Nanobody edits against Sphingorhabdus Hsp15

The target was the ribosome-associated heat shock protein Hsp15 from Sphingorhabdus, or possibly one domain of it.

Target sequence: MRIDKLLFFLRLAKSRSLALSWAEAGHIRLNGRRIEKGSAAVRIGDIITMPLGDAVLTLKLLSVPVRRGPASEAQLFYQRID

Starting nanobody (VHH, 118 residues): QVKLEESGGGLVQAGGSLRLSCAASGRTFSIDAVGWFRQTPGKERELVAAIDWRSGSPHYADSVKGRFTISRDNAKSTVYLQMNSLKPEDTAVYYCAARDSLTRSAYWGPGTQVTVSS

Structure prediction before any mutation:
């Protein structure tokens, strides 16, 4: 799955375009690597680091969502590790 | 820390029913969501159903909508998955997952096998 779509589905970004802008600005790390494309592929077990307000969120992806569901659903897909 | 234990799996004929249970123990007062995922060999885990712990609002995957019902027992920190009209494609390991609002993290159980024979 594309990282920009993933962040939107997980309700970690309010829109795909916001998630895309974070990736293009180099604000996202995937398994420790800075990424520059919203099309970067993500898989179960990946470690994602991204901005969250004034702080940084690091998470492990536990499953891949197929839709942007409600927050209670979305929160089951990842483990925060920061 | 939250600990989850699934039960109720087994072998059942197509068209039959099973009821899965997920008992949460440990620091359970901060659980705010619970869900069921399933995994078949060679495939990724997929969400089956989830429930918002506070409101009781359920959500289902399209493949199980109308056949499966998720519910909770307020007193026992236990979530159930009633599975009706079972099909061979429902055969999988079923995992319970709970979100702890204090750690902002999901915890998963070890899983229970469900096998639906034709």
């Amino acid at each position: 799955m594309r990282i920009d779509k993933l962040l939107f589905f997980l309700r970690l970004a309010k829109s795909r375009s916001l998630a895309l802008s974070w990736a293009e600005a180099g604000h996202i790390r995937l398994n420790g690597r800075r990424i520059e494309k919203g099309s970067a592929a993500v898989r179960i077990g990946d470690i994602i680091t991204m901005p969250l307000g004034d702080a940084v969120l690091t998470l492990k992806l536990l499953s891949v969502p197929v839709r942007r569901g409600p927050a209670s659903e979305a929160q089951l897909f990842y483990q925060r590790i920061d | 820390q939250v600990k989850l234990e699934e039960s109720g799996g087994g072998l059942v004929q197509a068209g039959g029913s099973l009821r899965l249970s997920c008992a949460a123990s440990g620091r359970t007062f901060s659980i705010d969501a619970v869900g069921w995922f399933r995994q078949t060999p060679g495939k990724e885990r997929e969400l089956v159903a989830a429930i918002d712990w506070r409101s009781g609002s359920p959500h289902y995957a399209d493949s199980v909508k109308g056949r499966f019902t998720i519910s909770r027992d307020n007193a026992k920190s236990t979530v159930y998955l009633q599975m009706n009209s079972l099909k061979p494609e429902d055969t999988a390991v079923y995992y319970c997952a709970a979100r702890d609002s204090l750690t902002r993290s999901a915890y998963w159980g070890p899983g229970t096998q469900v096998t639906v024979s034709s």

The site centred on a helical stretch of the target carrying S72, E73, Q75, L76 and F77. Beside it lay the strand residues L52, Y78, Q79 and R80 and the loop residues I44, L62, S63 and R67. Numbering here runs sequentially along each chain and follows no antibody scheme. All structures and outcomes were computed predictions, and none was tested by experiment. A script chose the edits and applied them to the best design so far, called the incumbent.

Trial 1. The first edit was H to L at binder position 59, in CDR2, and it was predicted to hurt binding. H59 had rested against target P70, but with leucine the complex could not be modelled with confidence. Leucine lacks histidine's flat ring and polar nitrogens, either of which may have mattered here. The starting design remained the incumbent.

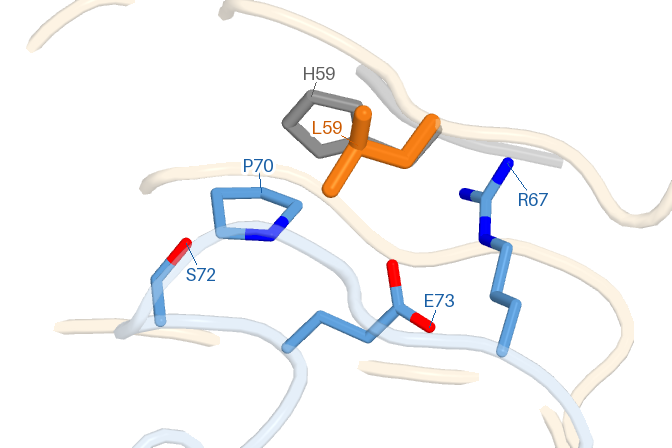
H to L at position 59, with the old side chain in gray, the new one in orange and target R67, P70, S72 and E73 in blue. Throughout, dashed lines are the polar contacts of just the one model drawn; the text follows the consensus of the predictions, so the two can differ.

Trial 2. When A to R at position 106 was introduced in CDR3, the prediction was looser binding. Binder A106 had packed against target L76, and the arginine variant found no reliable pose. A long, charged side chain probably suited this nonpolar spot poorly, and alanine stayed.

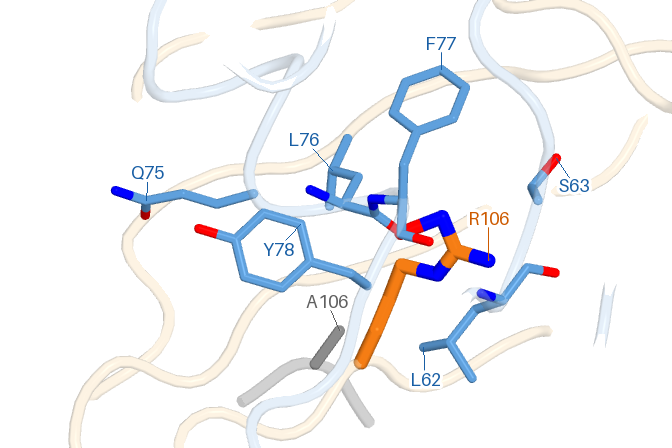
A to R at position 106, with target L62, S63, Q75, L76, F77 and Y78.

Trial 3. Predicted binding after A to L at position 33, in CDR1, was weaker. The alanine's methyl group had sat against target S72, whereas leucine left the binder's placement uncertain. There may have been too little room beside the helix for a larger, branched side chain. The edit was dropped.

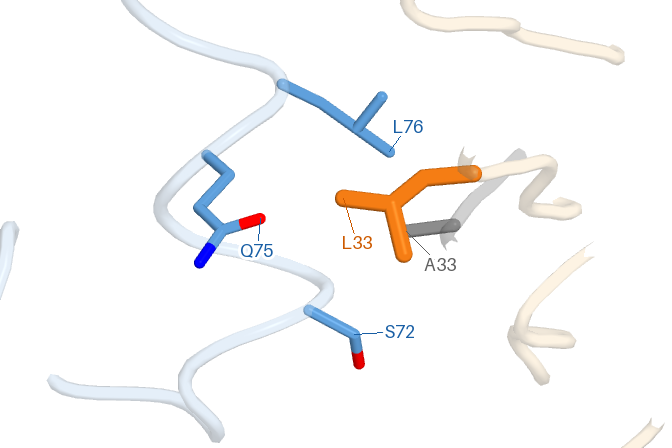
A to L at position 33, with target S72, Q75 and L76.

Trial 4. Versus the incumbent, the design with S to Q at position 105, in CDR3, was predicted to bind about equally well. Serine had only grazed target Q79 and R80. The longer glutamine lay against Q79 and hydrogen-bonded to it, while binder H59 gained a hydrogen bond to target R67. These bonds may have done little more than replace bonds to water, and the edit was not kept.

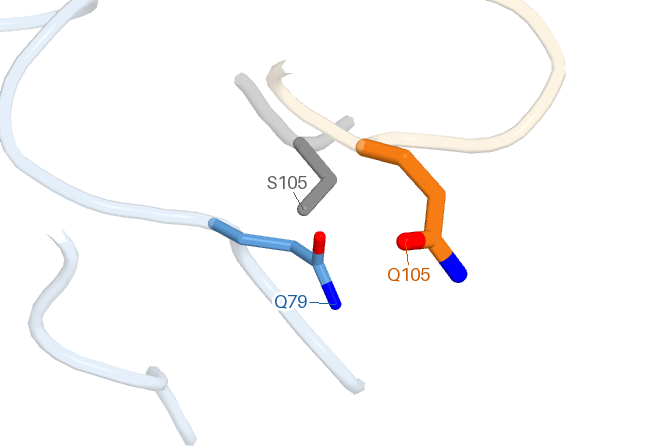
S to Q at position 105, with target Q79 and the old binder laid onto the new pose.

Trial 5. Summed up in a word, the predicted effect of R to Y at position 104, in CDR3, was neutral. Binder R104 had held its positive charge near target R80, and tyrosine replaced that pairing with packing against R80. Meanwhile, target L76 gained a contact with binder A33 and lost one with binder A106. Removing the like charge brought no evident net benefit, so arginine stayed.

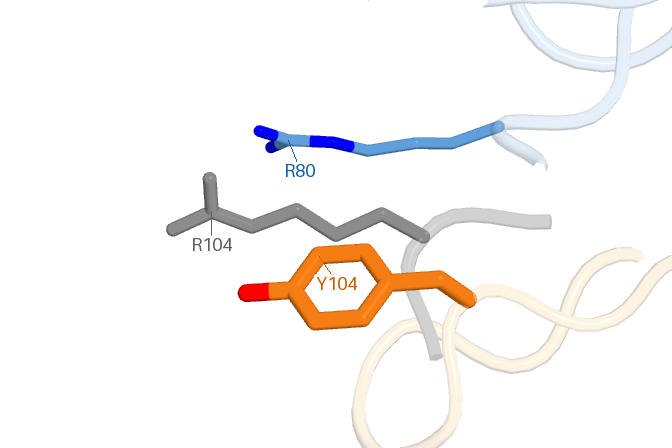
R to Y at position 104, with target R80.

Trial 6. With A to G at position 33, the variant's predicted affinity increased. Alanine had pressed on target S72, while glycine hardly reached S72 or L76. Binder D52 now hydrogen-bonded to S72, and binder H59 left target P70 to pack against and hydrogen-bond with target R67. Removing the methyl group plausibly let CDR2 settle into a better position, which fitted the earlier setback with leucine. This design became the incumbent.

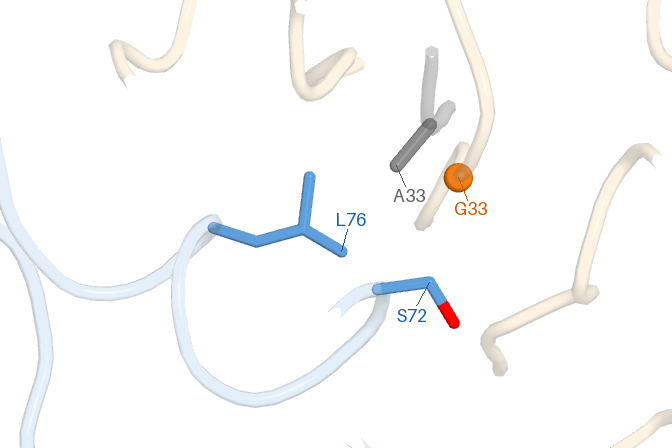
A to G at position 33, with target S72 and L76.

Trial 7. Next came A to F at position 98, in CDR3, which left predicted binding essentially unchanged. Both side chains only brushed target L76, and binder R99 lost its packing against target S72. The large ring apparently fitted without adding useful contact, and it was not carried forward from this trial.

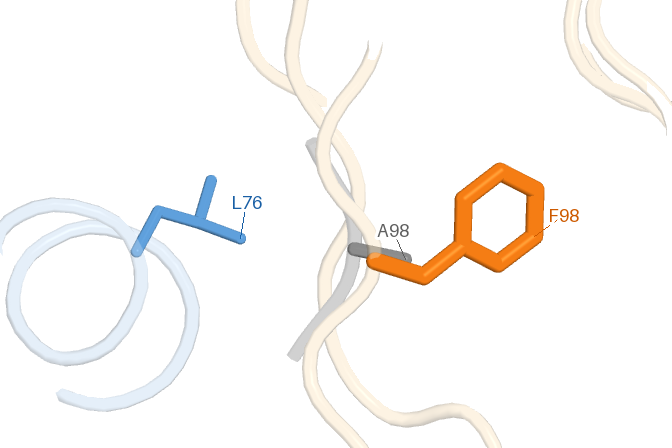
A to F at position 98, with target L76.

Trial 8. Introducing D to S at position 52, in CDR2, gave looser binding in the prediction. The aspartate had hydrogen-bonded to target S72, whereas serine scarcely met that residue. A carboxylate is a good acceptor for a hydroxyl group, and the shorter serine probably could not span the gap. D52 was retained.

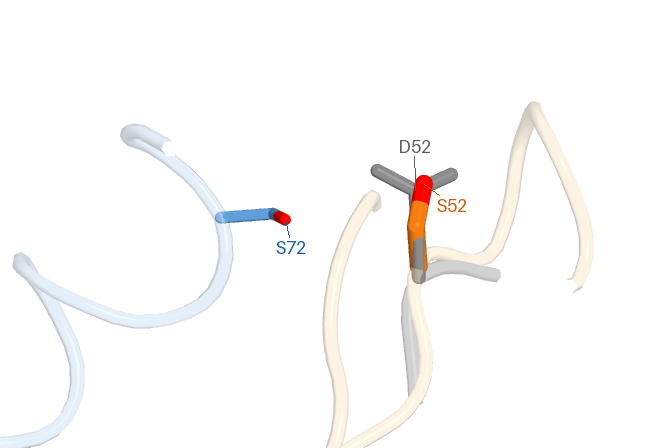
D to S at position 52, with target S72.

Trial 9. Binding after R to Q at position 99, in CDR3, was computed to be stronger. Arginine had contacted target S72 and Q75, with a hydrogen bond to Q75. Glutamine kept that bond and packed against Q75 and L76. Further along the loop, binder S105 gained a hydrogen bond to the backbone of target R80, the backbones of binder A106 and target Y78 paired, and binder R104 no longer sat close to the like charge of R80. The shorter, neutral side chain seemingly let CDR3 lie better along the target strand. The edit was carried forward with G33.

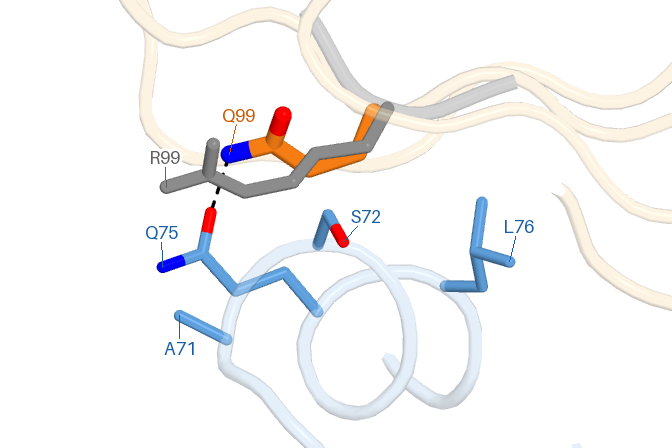
R to Q at position 99, with target A71, S72, Q75 and L76.

Trial 10. Against the incumbent, the design with G to F at position 35, in CDR1, was predicted to bind far worse. Glycine had made only glancing contact with target L76, and phenylalanine yielded no trustworthy complex. The ring may have occupied space that the target helix needed. The edit was discarded.

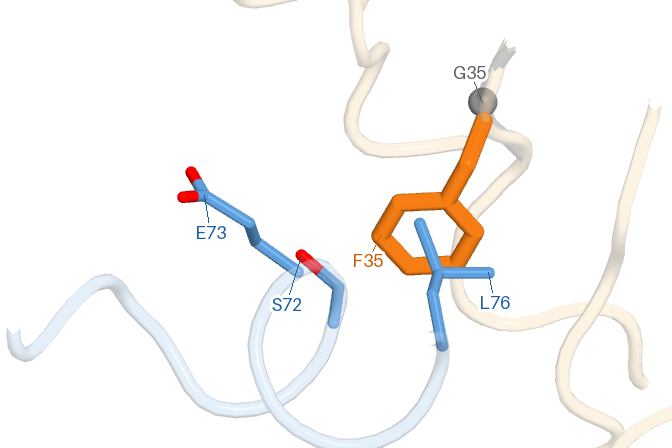
G to F at position 35, with target S72, E73 and L76 and the variant laid onto the earlier design's pose.

Trial 11. Taken together, G to S at position 33 and A to I at position 106 were, in a word, neutral for predicted binding. Unlike glycine, binder S33 packed against target S72 and Q75, hydrogen-bonding to Q75 and the backbone of S72. Binder I106 kept alanine's contact with target L76 and added L62, with a backbone hydrogen bond to Q79 replacing the one to Y78. Binder D32 also bonded to Q75. However, binder D52 traded its hydrogen bond to S72 for simple packing, and H59 moved from target R67 back to P70. Gains and losses may have cancelled, but the two edits could not be judged separately. Neither was kept.

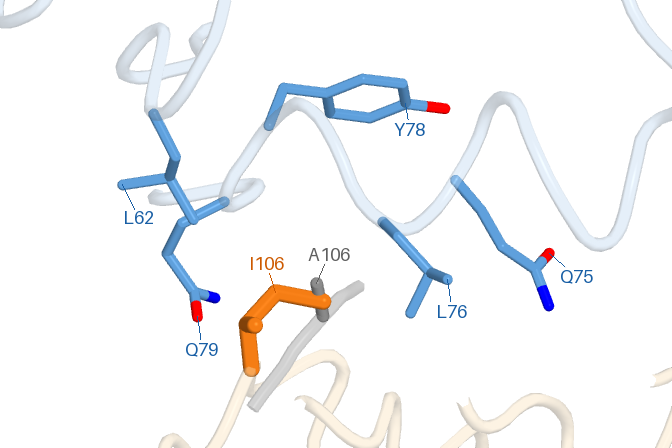
A to I at position 106, with target L62, Q75, L76, Y78 and Q79.

Trial 12. With A to F at position 98, now beside Q99, predicted affinity was maintained. Like alanine, the ring stayed at the fringe of target L76. Binder W108 gained contact with target S63, but packing was lost between binder H59 and target E73 and between binder Q99 and L76. The backbone bond from binder A106 to target Y78 also disappeared. The incumbent stood.

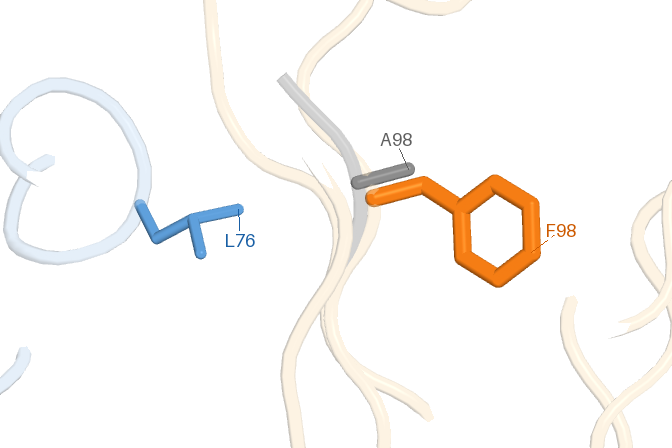
A to F at position 98, with target L76.

Trial 13. The next edit, V to Y at position 34 in CDR1, was predicted to help binding. Valine and tyrosine both lay only marginally in touch with target L76, and no contacts were gained or lost elsewhere, so the contacts did not explain the result. Y34 joined G33 and Q99 in the incumbent.

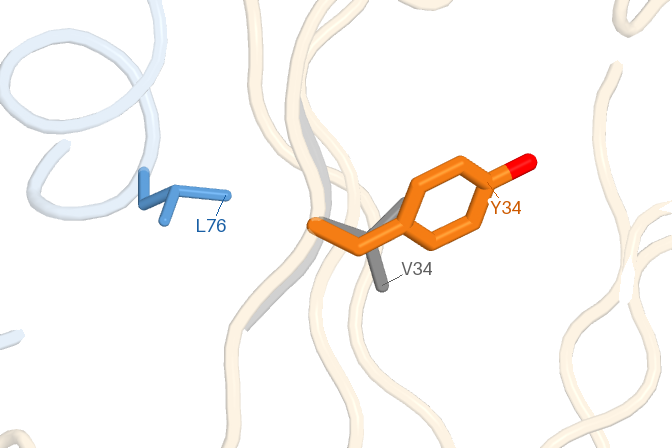
V to Y at position 34, with target L76.

Trial 14. Once Q to L at position 99 was introduced, the prediction showed far looser binding. Glutamine had lain against target S72, Q75 and L76, while the leucine variant could not be placed reliably. The two side chains are similar in size, so the likely problem was leucine's branched shape or its lack of a polar group beside S72 and Q75. Glutamine stayed.

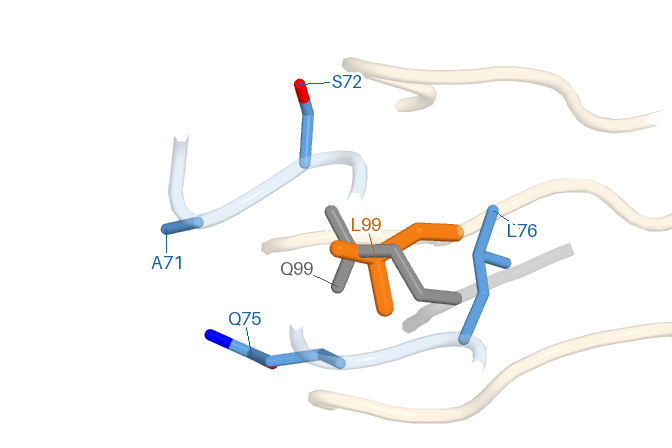
Q to L at position 99, with target A71, S72, Q75 and L76.

Trial 15. Modelled binding after G to I at position 33 was much weaker. Glycine had skimmed target S72 and L76, and isoleucine gave no dependable pose. As with leucine in trial 3, this suggested that a bulky side chain here obstructed the approach to the helix. G33 was retained.

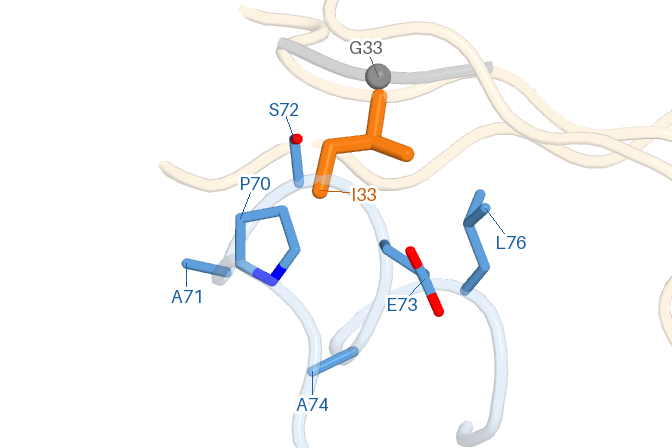
G to I at position 33, with target P70, A71, S72, E73, A74 and L76 and the variant laid onto the earlier design's pose.

Trial 16. Compared with the incumbent, the design combining A to F at position 98 and Q to S at position 99 was predicted to bind better. Binder F98, like alanine, made little contact with target L76. Binder S99 preserved glutamine's packing against target Q75 and L76 and hydrogen-bonded to the backbone of S72, while binder D32 gained contact with S72. A short hydroxyl side chain may have suited this close approach. Still, serine was never tried alone, and F98 had been neutral only in designs lacking Y34, so the gain belonged to the pair. Both edits were carried forward.

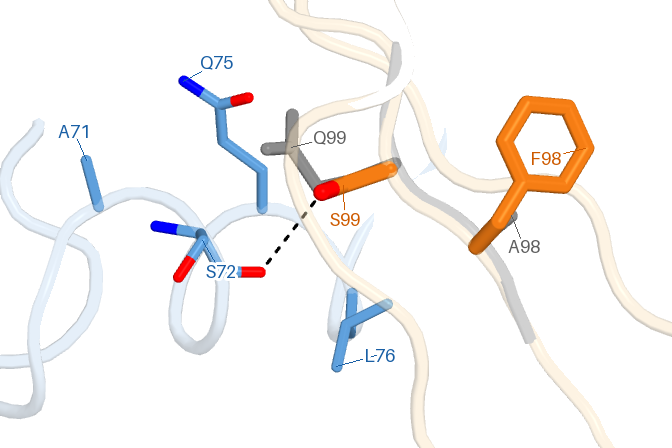
A to F at position 98 and Q to S at position 99, with target A71, S72, Q75 and L76.

Trial 17. In brief, S to Y at position 99 was far worse for predicted binding. Tyrosine still touched target Q75 but lost serine's bond to the S72 backbone and its packing against L76. Binder D52 took over from D32 in packing against S72, binder R104 left target L52 and came near the like charge of R80, and the backbone bond between binder A106 and target Y78 broke. The ring probably displaced CDR3, and the edit was rejected.

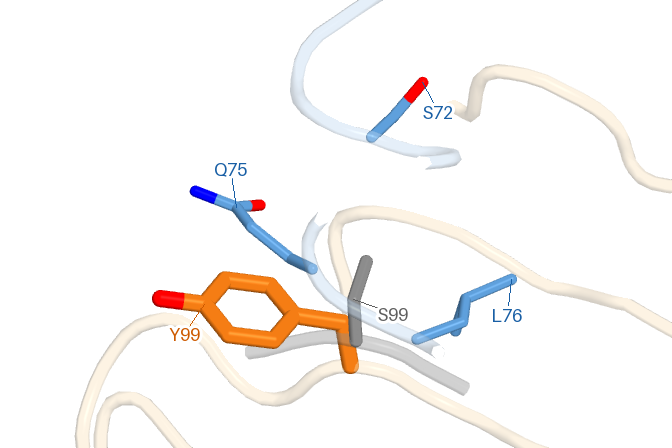
S to Y at position 99, with target S72, Q75 and L76.

Trial 18. With F to Y at position 98, the variant's expected affinity held roughly steady. Either ring only grazed target L76, and the added hydroxyl found no partner on the target. This fitted a position with little direct role in the interface. F98 stayed.

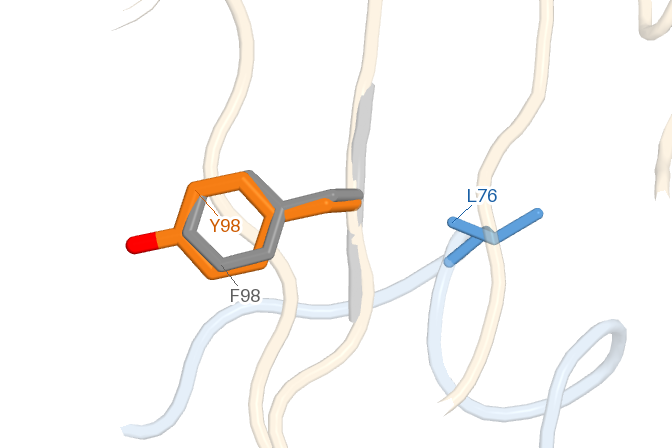
F to Y at position 98, with target L76.

Trial 19. Then came S to F at position 99, which was predicted to hurt binding severely. Of serine's contacts with target S72, Q75 and L76, only the packing against Q75 survived. Binder D52 again replaced D32 against S72, and binder R104 again left target L52 for the vicinity of R80. This time binder S105 lost its bond to the R80 backbone. The resemblance to tyrosine pointed to the aromatic ring as the likely cause, and serine was kept.

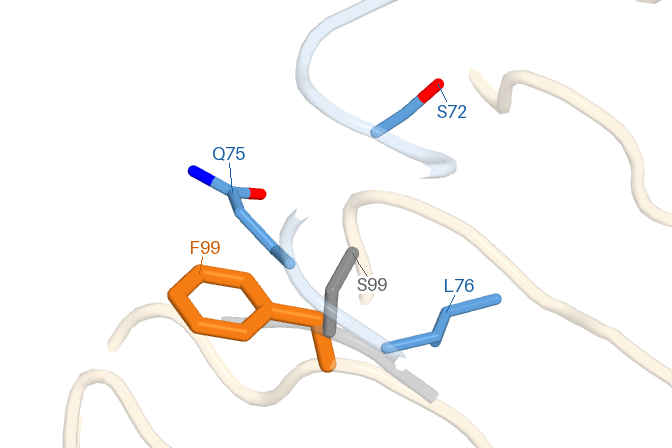
S to F at position 99, with target S72, Q75 and L76.

The best design overall came from trial 16. Relative to the start, it carried A to G at position 33, V to Y at position 34, A to F at position 98 and R to S at position 99. It was predicted to bind far better than the starting nanobody, and its interface was modelled with confidence.

Final sequence: QVKLEESGGGLVQAGGSLRLSCAASGRTFSIDGYGWFRQTPGKERELVAAIDWRSGSPHYADSVKGRFTISRDNAKSTVYLQMNSLKPEDTAVYYCAFSDSLTRSAYWGPGTQVTVSS

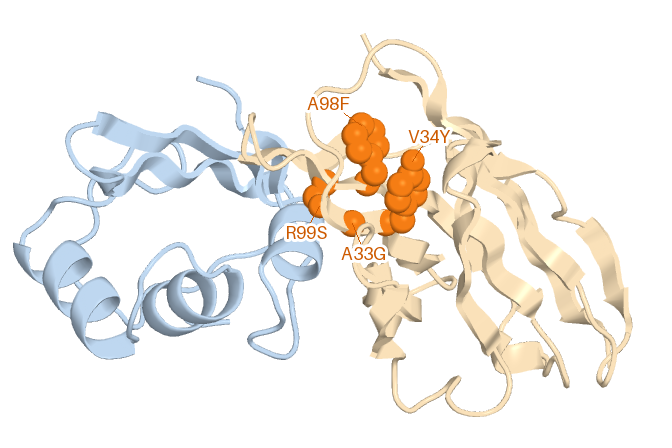
The whole final complex, with the target in pale blue, the binder in pale orange and the side chains that differ from the start as orange spheres.

The predictions favored a binder that covered the target's nonpolar patch with framework residues. Binder F37 lay against target S63, L76 and F77, binder L47 against E73 and F77, and binder W108 against L62 and S63, with a hydrogen bond to the L76 backbone. Binder E44 met target I44, and binder R45 made a backbone hydrogen bond to S63. None of these positions was edited, so their preferences remained untested.

Around that patch, the predictions favored polar contacts from CDR2, with aspartate at 52 for target S72 and histidine at 59 for target R67. In CDR3, S105 and A106 hydrogen-bonded to the backbone of the target strand. Facing the helix, the preferred residues were glycine at 33 and 35 and a neutral, polar side chain at 99, either glutamine or, better still in company with F98, serine. Tyrosine at 34 helped for no visible reason, while positions 98, 104 and 105 tolerated the replacements tried. The changes to avoid, as predicted, were above all bulky hydrophobic or aromatic side chains at 33, 35 and 99, along with serine at 52, leucine at 59 and arginine at 106.